Target, a GNAT family acetyltransferase from Eubacteriales: MKKIEIRKFSKVYDVRKLNINDVEMIYTFCKSNTQYYEYCGKDISTELIESDIKITPPGIPMEQKYYIGFFENNLLVAIMDLIDGYPDDNTAFIGFFMMNSQLQGTGIGSKIISEVLNYLKGKGFEMCRLGIDKDNPQSNHFWRKNGFKVVREVVQEEGTILIAERQL

Starting design, a 66-residue minibinder: MKRIRRKRFRVEISGRRYYRELVYDEDGNNLDLIFVPSDNDDGEISEENYEKLLSLIYIVLKEALR

The two are predicted to dock like this:
């Protein structure tokens, strides 16, 4: 049985759960990332953020969801939505990951991912899975560079999601 | 009364194509996953492929709520 201690996700950053009281901070953080929203063709809203904080996969309780922020002092550096045990007990699912727009292209995001995945490996996870917007070259480059390989496509009217995995 | 919403998607699993409709409410609760008859659906689904299809619901749901 794996017990995730989010404070151990980073040796550099303070990590804590985000909740409904953080919605305005998350909004400001996400709004500044204009390139991301240009690729997906949708606007960020507080309603979307509240939904992201609350939704879980079918059969997964909220106790297995970690919607978290990585902080340097009072600065939000990154946001991650992590699901423990989806789609199976040995897999961690990243539902969302965004770097502070002012810190993109600096290698910080890759270091965060590397440390999180190393922690998860040490807890006995065997796989990490996520989705990539096929039409977003920035995220495609980032996840492939971090060892994720595309295993499936999910085609929707508005675009295609690449399902990618990394063996831990 | 919560608003019921629907999202169609297509996926290929082990060389077979499946076309489905996710039924969910505005709070993000998945209510149903419905077969959609289509040229893009290869028909019957094995238990193994069905489990793989279920493993995609969360990302489809998150995209649908945006």

The binder's first strand runs beside the target strand spanning R152 to Q156. Its helix lies across a mixed surface of target residues, including nonpolar I55, P58, F93 and I161 and acidic D81. All structures and binding effects here come from computation rather than measurement.

Each candidate makes replacements in the incumbent, the best binder so far, and is compared with it.

## Candidate 1: K7R

Binder K7, on the first strand, rests against target Q156 and forms a salt bridge with E158. What does K7R do?

Prediction: The candidate ranks far lower, with no reliable binding pose. Arginine keeps the positive charge, so its bulkier tip may be the difficulty.

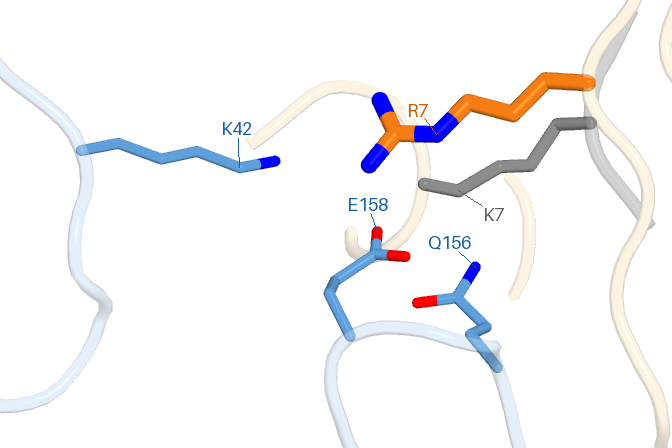
K7R overlaid on the earlier pose, with the old side chain gray, the new one orange and target K42, Q156 and E158 blue. Dashes in these pictures mark polar contacts in a single prediction; the text follows the consensus of the predictions, so the two can differ.

## Candidate 2: R10M and Y58R

Binder R10 pairs its strand backbone with target V155. On the binder helix, Y58 nestles among target I55, T56, P57, I83, Y86 and F93 and hydrogen-bonds to K65 and D81. How do R10M and Y58R fare together?

Prediction: Predicted affinity decreases sharply, and the binder's placement becomes uncertain. Losing the well-packed aromatic ring is a likely cause, though neither replacement is tested alone.

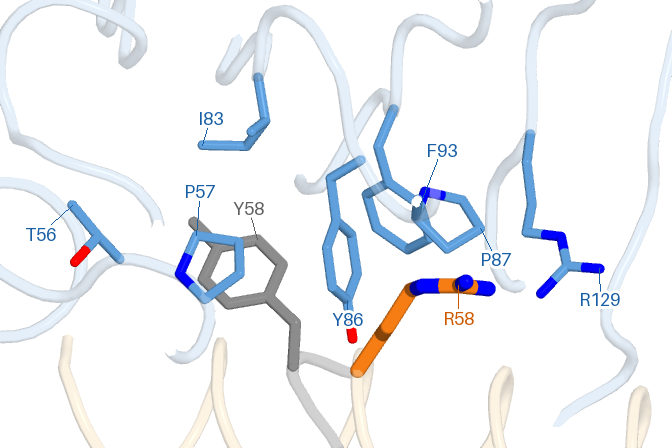
Y58R overlaid on the earlier pose, near target P57, I83, Y86 and F93.

## Candidate 3: K62N and L65I

Binder helix residues K62 and L65 both touch target I55, and K62 also forms a salt bridge with target D81 and a hydrogen bond to the G95 backbone. What follows from K62N with L65I?

Prediction: The pair scores far below the incumbent, and no dependable pose emerges. Short, neutral asparagine cannot supply the salt bridge, but the branched isoleucine could also contribute.

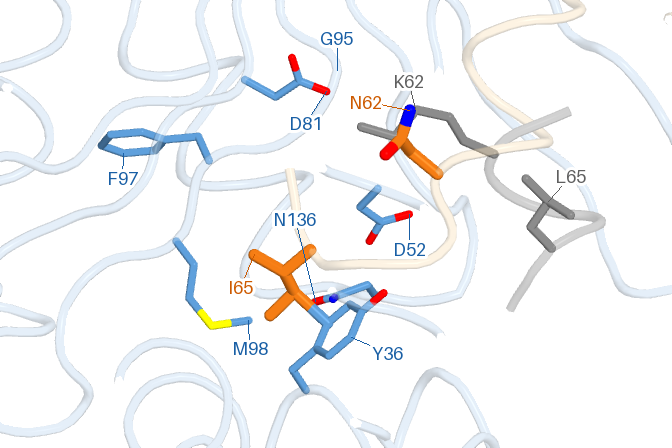
K62N and L65I, with target D52, D81 and G95.

## Candidate 4: K62M

Methionine is about as long as lysine but uncharged. What happens when K62M alone alters the helix residue facing target D81 and I55?

Prediction: The replacement is predicted to be very harmful, leaving the bound arrangement unresolved. Length and nonpolar packing apparently cannot substitute for the charged amine.

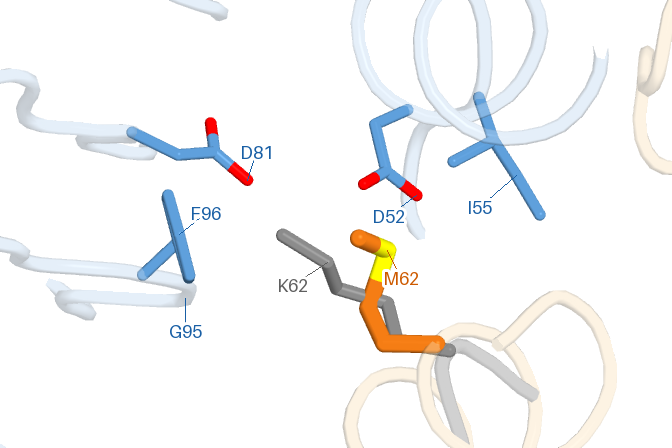
K62M, with target D52, I55 and D81.

## Candidate 5: K62V

How does K62V, placing a small branched side chain at that same position opposite target D81, compare?

Prediction: It too ranks far lower and cannot be placed reliably. Asparagine, methionine and valine all lack a positive charge, which suggests that the salt bridge matters.

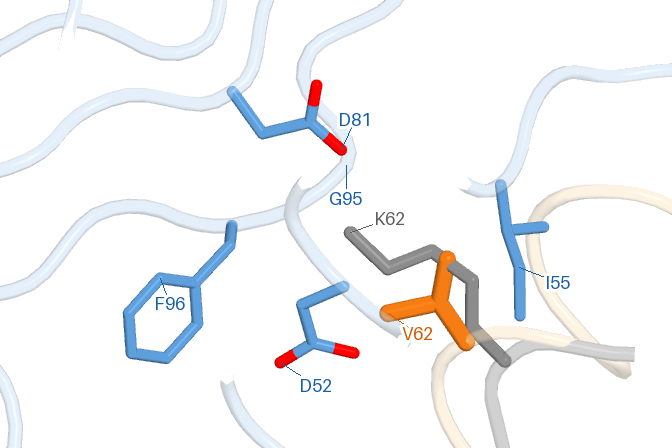
K62V, with target I55, D81 and G95.

## Candidate 6: N30V and I57V

Binder loop residue N30 grazes target P58, while binder helix residue I57 sits against it. What comes of N30V with I57V?

Prediction: Predicted affinity increases, and both replacements enter the incumbent. Both valines contact target P58, although binder R66 loses touch with target L48. A more nonpolar surround plausibly suits the proline ring, but the credit cannot be divided.

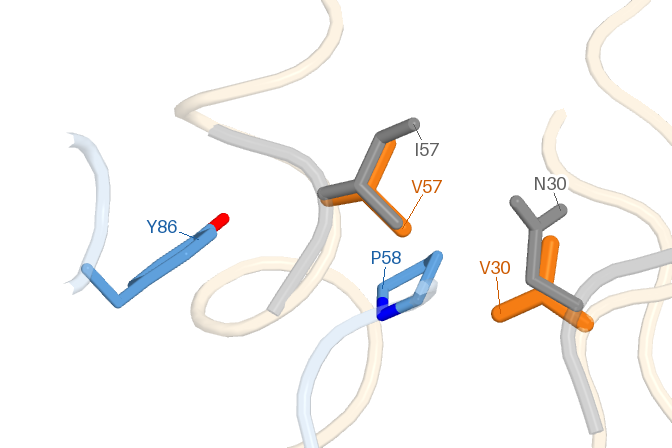
N30V and I57V, with target P58 and Y86.

## Candidate 7: L54F

On the binder helix, L54 makes a backbone hydrogen bond to target Y86. What is the effect of L54F?

Prediction: The candidate ranks about level and is not kept. Phenylalanine leans on target P58, while the bond to Y86 disappears, perhaps an even trade.

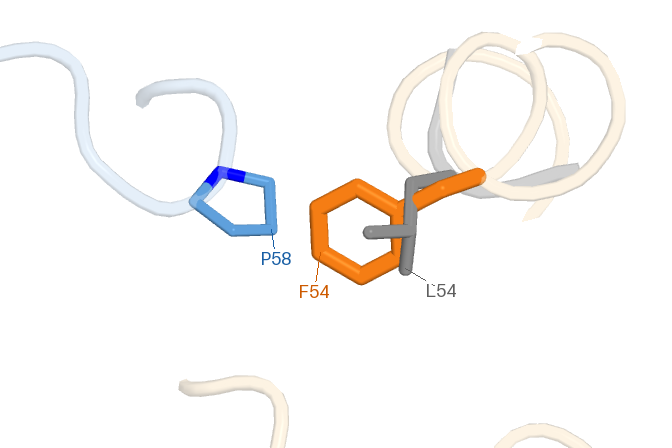
L54F, with target P58.

## Candidate 8: E26Y and S55Y

Binder loop residue E26 brushes target S51. Binder helix residue S55 touches target P87 and hydrogen-bonds to R129 and, through backbone, Y86. Where do E26Y and S55Y leave the design?

Prediction: It scores far below the incumbent, without a trustworthy pose. Tyrosine may be too large for the serine's space, though an effect of E26Y cannot be excluded.

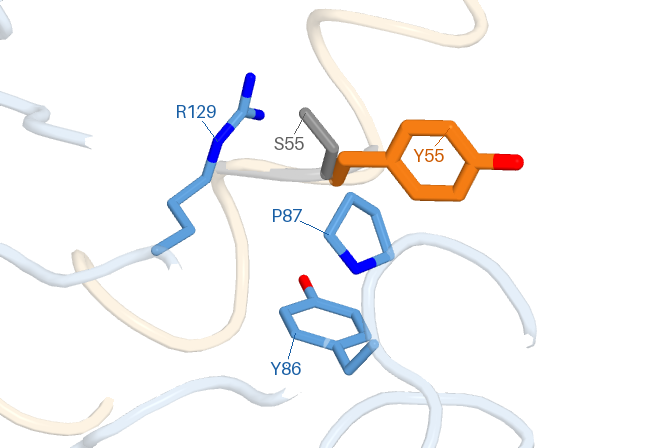
S55Y, with target Y86, P87 and R129.

## Candidate 9: F9R

Binder F9, on the first strand, lies against target V154. How does F9R fare?

Prediction: Modelled affinity decreases steeply, and no clear docking arrangement remains. Charged arginine is probably a poor substitute for a ring covering a nonpolar valine.

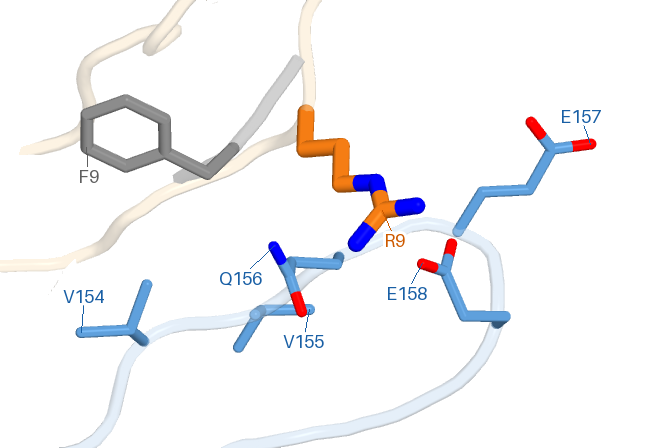
F9R overlaid on the earlier pose, beside target V154 through E158.

## Candidate 10: F35P

Binder F35, on the third strand, has no lasting contact with the target. What does F35P change?

Prediction: This candidate ranks higher and becomes the incumbent. Proline makes no lasting contact either. Elsewhere, binder R66 gains a hydrogen bond to target Y36 while losing a salt bridge with D52 and packing against F96. These shifts do not clearly explain the gain.

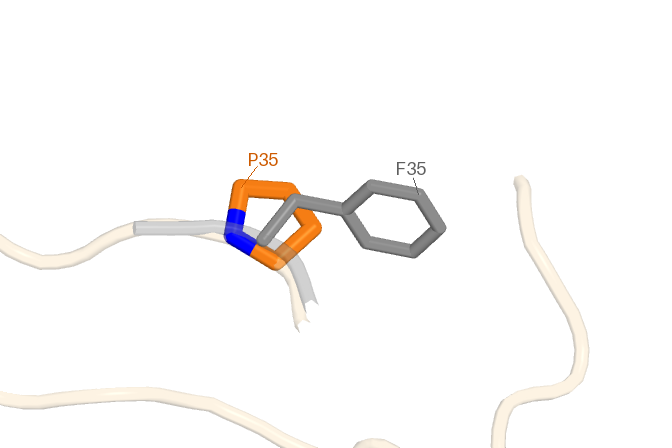
F35P, with no target residue near enough to draw.

## Candidate 11: E26T

Binder E26 only skims target S51 from its loop. What does E26T do?

Prediction: It is predicted to be harmless but no help, so the incumbent stays. Threonine meets target S51 just as lightly, suggesting that little depends on this contact.

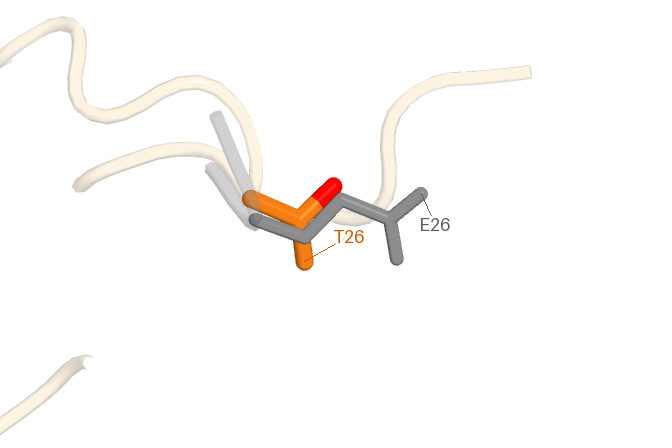
E26T, with no target residue within drawing range.

## Candidate 12: R10N and E63W

Binder strand residue R10 touches and pairs backbones with target V155, and binder helix residue E63 rests on target I161. How do R10N and E63W perform together?

Prediction: The pair scores above the incumbent and is carried forward. N10 preserves the contacts with target V155. W63 spreads over target G131, I132, D133 and I161 and hydrogen-bonds to D133, while binder A64 gains a backbone hydrogen bond to target K42. Tryptophan's broad ring and NH donor offer a likely explanation, though its effect is not isolated.

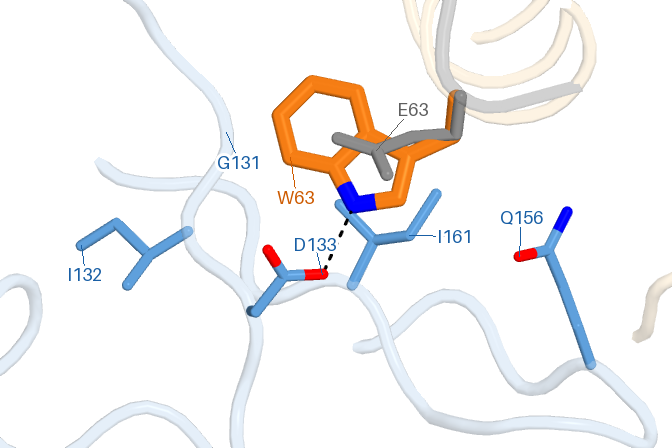
E63W, with target G131, I132, D133 and I161.

## Candidate 13: R66Y

The binder's terminal R66 now touches target C40, makes a backbone hydrogen bond to K42 and forms a salt bridge with D133. What follows from R66Y?

Prediction: Predicted affinity decreases greatly. Tyrosine settles against target K42 and L48 and hydrogen-bonds to D52. Binder W63 gains a backbone bond to target K42 but loses its bond to D133, and binder A64 and I59 lose contacts with target K42 and I163, respectively. The new interactions apparently cannot repay these losses and the missing salt bridge.

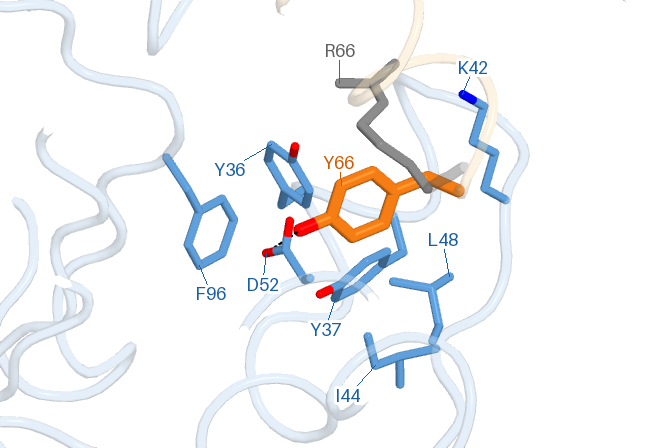
R66Y, with target K42, L48 and D52.

## Candidate 14: F9L and R66F

Binder F9 covers target V154 from the strand, and terminal R66 pairs with target D133. How does F9L with R66F compare?

Prediction: The combination ranks far lower, and its pose is uncertain. Removing the terminal arginine's charge may again be costly, and the smaller leucine could add to the loss.

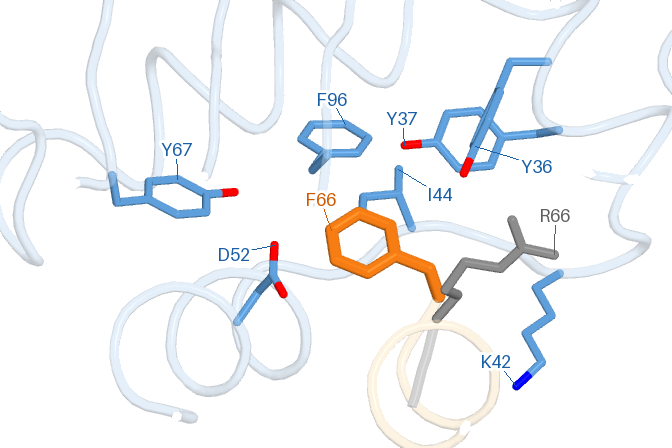
R66F, with target Y36, K42, D52 and F96.

## Candidate 15: I59V

Binder helix residue I59 fits against target F93, G131, I161 and I163. What happens when I59V trims it by one carbon?

Prediction: Computed affinity is essentially unchanged, and I59 stays. Valine retains only target F93 and I163, and binder I13 loses contact with target R152. The remaining nonpolar packing seems sufficient.

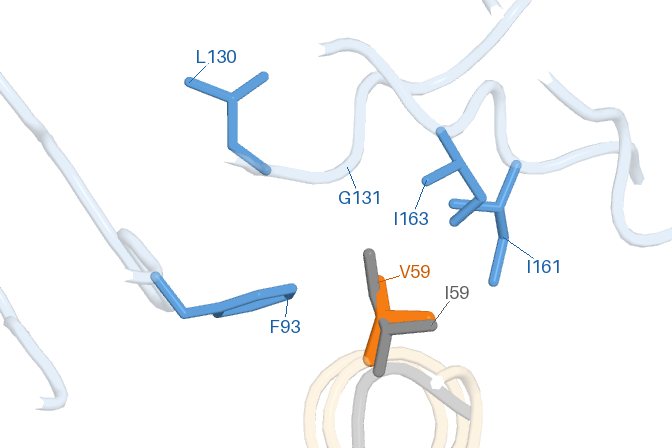
I59V, with target F93, G131, I161 and I163.

## Candidate 16: V30T and A64G

Binder loop residue V30 touches target P58, and binder helix residue A64 makes a backbone hydrogen bond to target K42. What do V30T and A64G do?

Prediction: Together they are predicted to be harmful and are set aside. Threonine still reaches target P58, but glycine holds no steady contact. Binder W63 slips off target G131 and I132, and binder Y58 loses its hydrogen bond to target I55, although binder V57 gains a backbone bond to target Y86. Glycine may loosen the helix end, and threonine's polarity may also count.

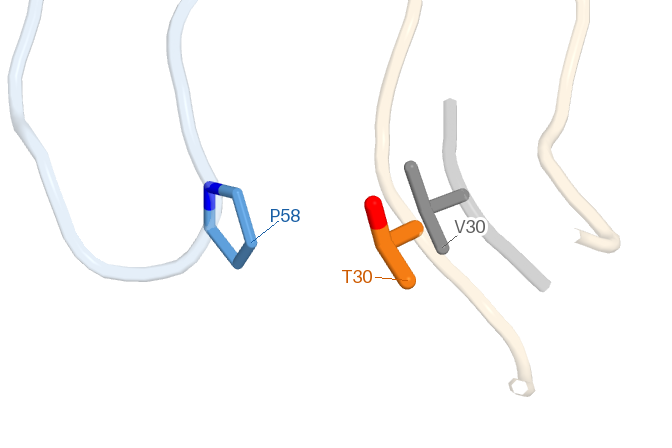
V30T, with target P58.

## Candidate 17: E12D

Binder E12, on the first strand, makes a backbone hydrogen bond to target R152. How does E12D fare?

Prediction: It scores about even with the incumbent and is not adopted. Aspartate keeps the bond, which probably depends little on side-chain length.

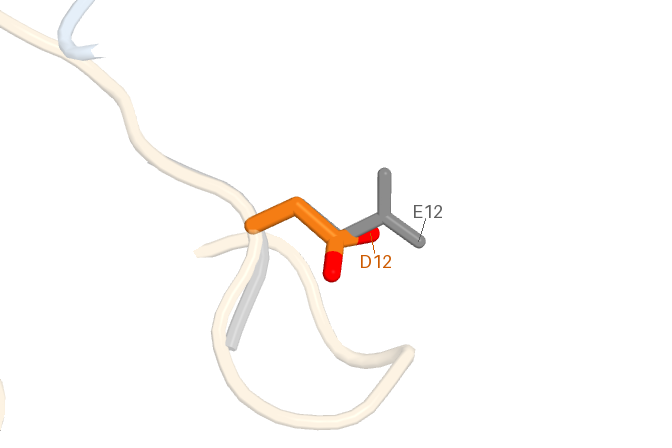
E12D, with no target residue close enough to show.

## What the predictions favor

The best design is candidate 12, which carries R10N, N30V, F35P, I57V and E63W and ranks far above the start in predicted affinity.

Its sequence: MKRIRRKRFNVEISGRRYYRELVYDEDGNVLDLIPVPSDNDDGEISEENYEKLLSLVYIVLKWALR

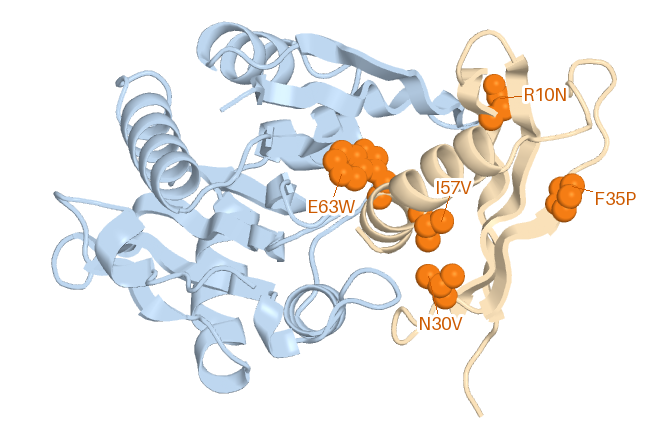
The final complex, with the target pale blue, the binder pale orange and side chains that differ from the start as orange spheres.

On the binder helix, the predictions favor lysine at 62 facing target D81, the best-supported preference. They also favor tyrosine at 58 among target I83, Y86 and F93, a small polar residue at 55, and tryptophan at 63 beside target D133, although these preferences rest on paired replacements. Position 59 accepts isoleucine or valine. Just past the helix, arginine at 66 is preferred to an aromatic ring.

Along the binder's first strand, they favor lysine at 7 near target E158 and phenylalanine at 9 over target V154, while backbone-bonded positions 10 and 12 appear more permissive. Valines at binder 30 and 57 together suit target P58, and proline at binder 35 helps for unclear reasons.

The changes to avoid, by these predictions, are removing the positive charge at 62 or 66 and putting arginine at 7 or 9. Arginine at 58, bulk at 55 and glycine at 64 are also suspect, though none is tested alone.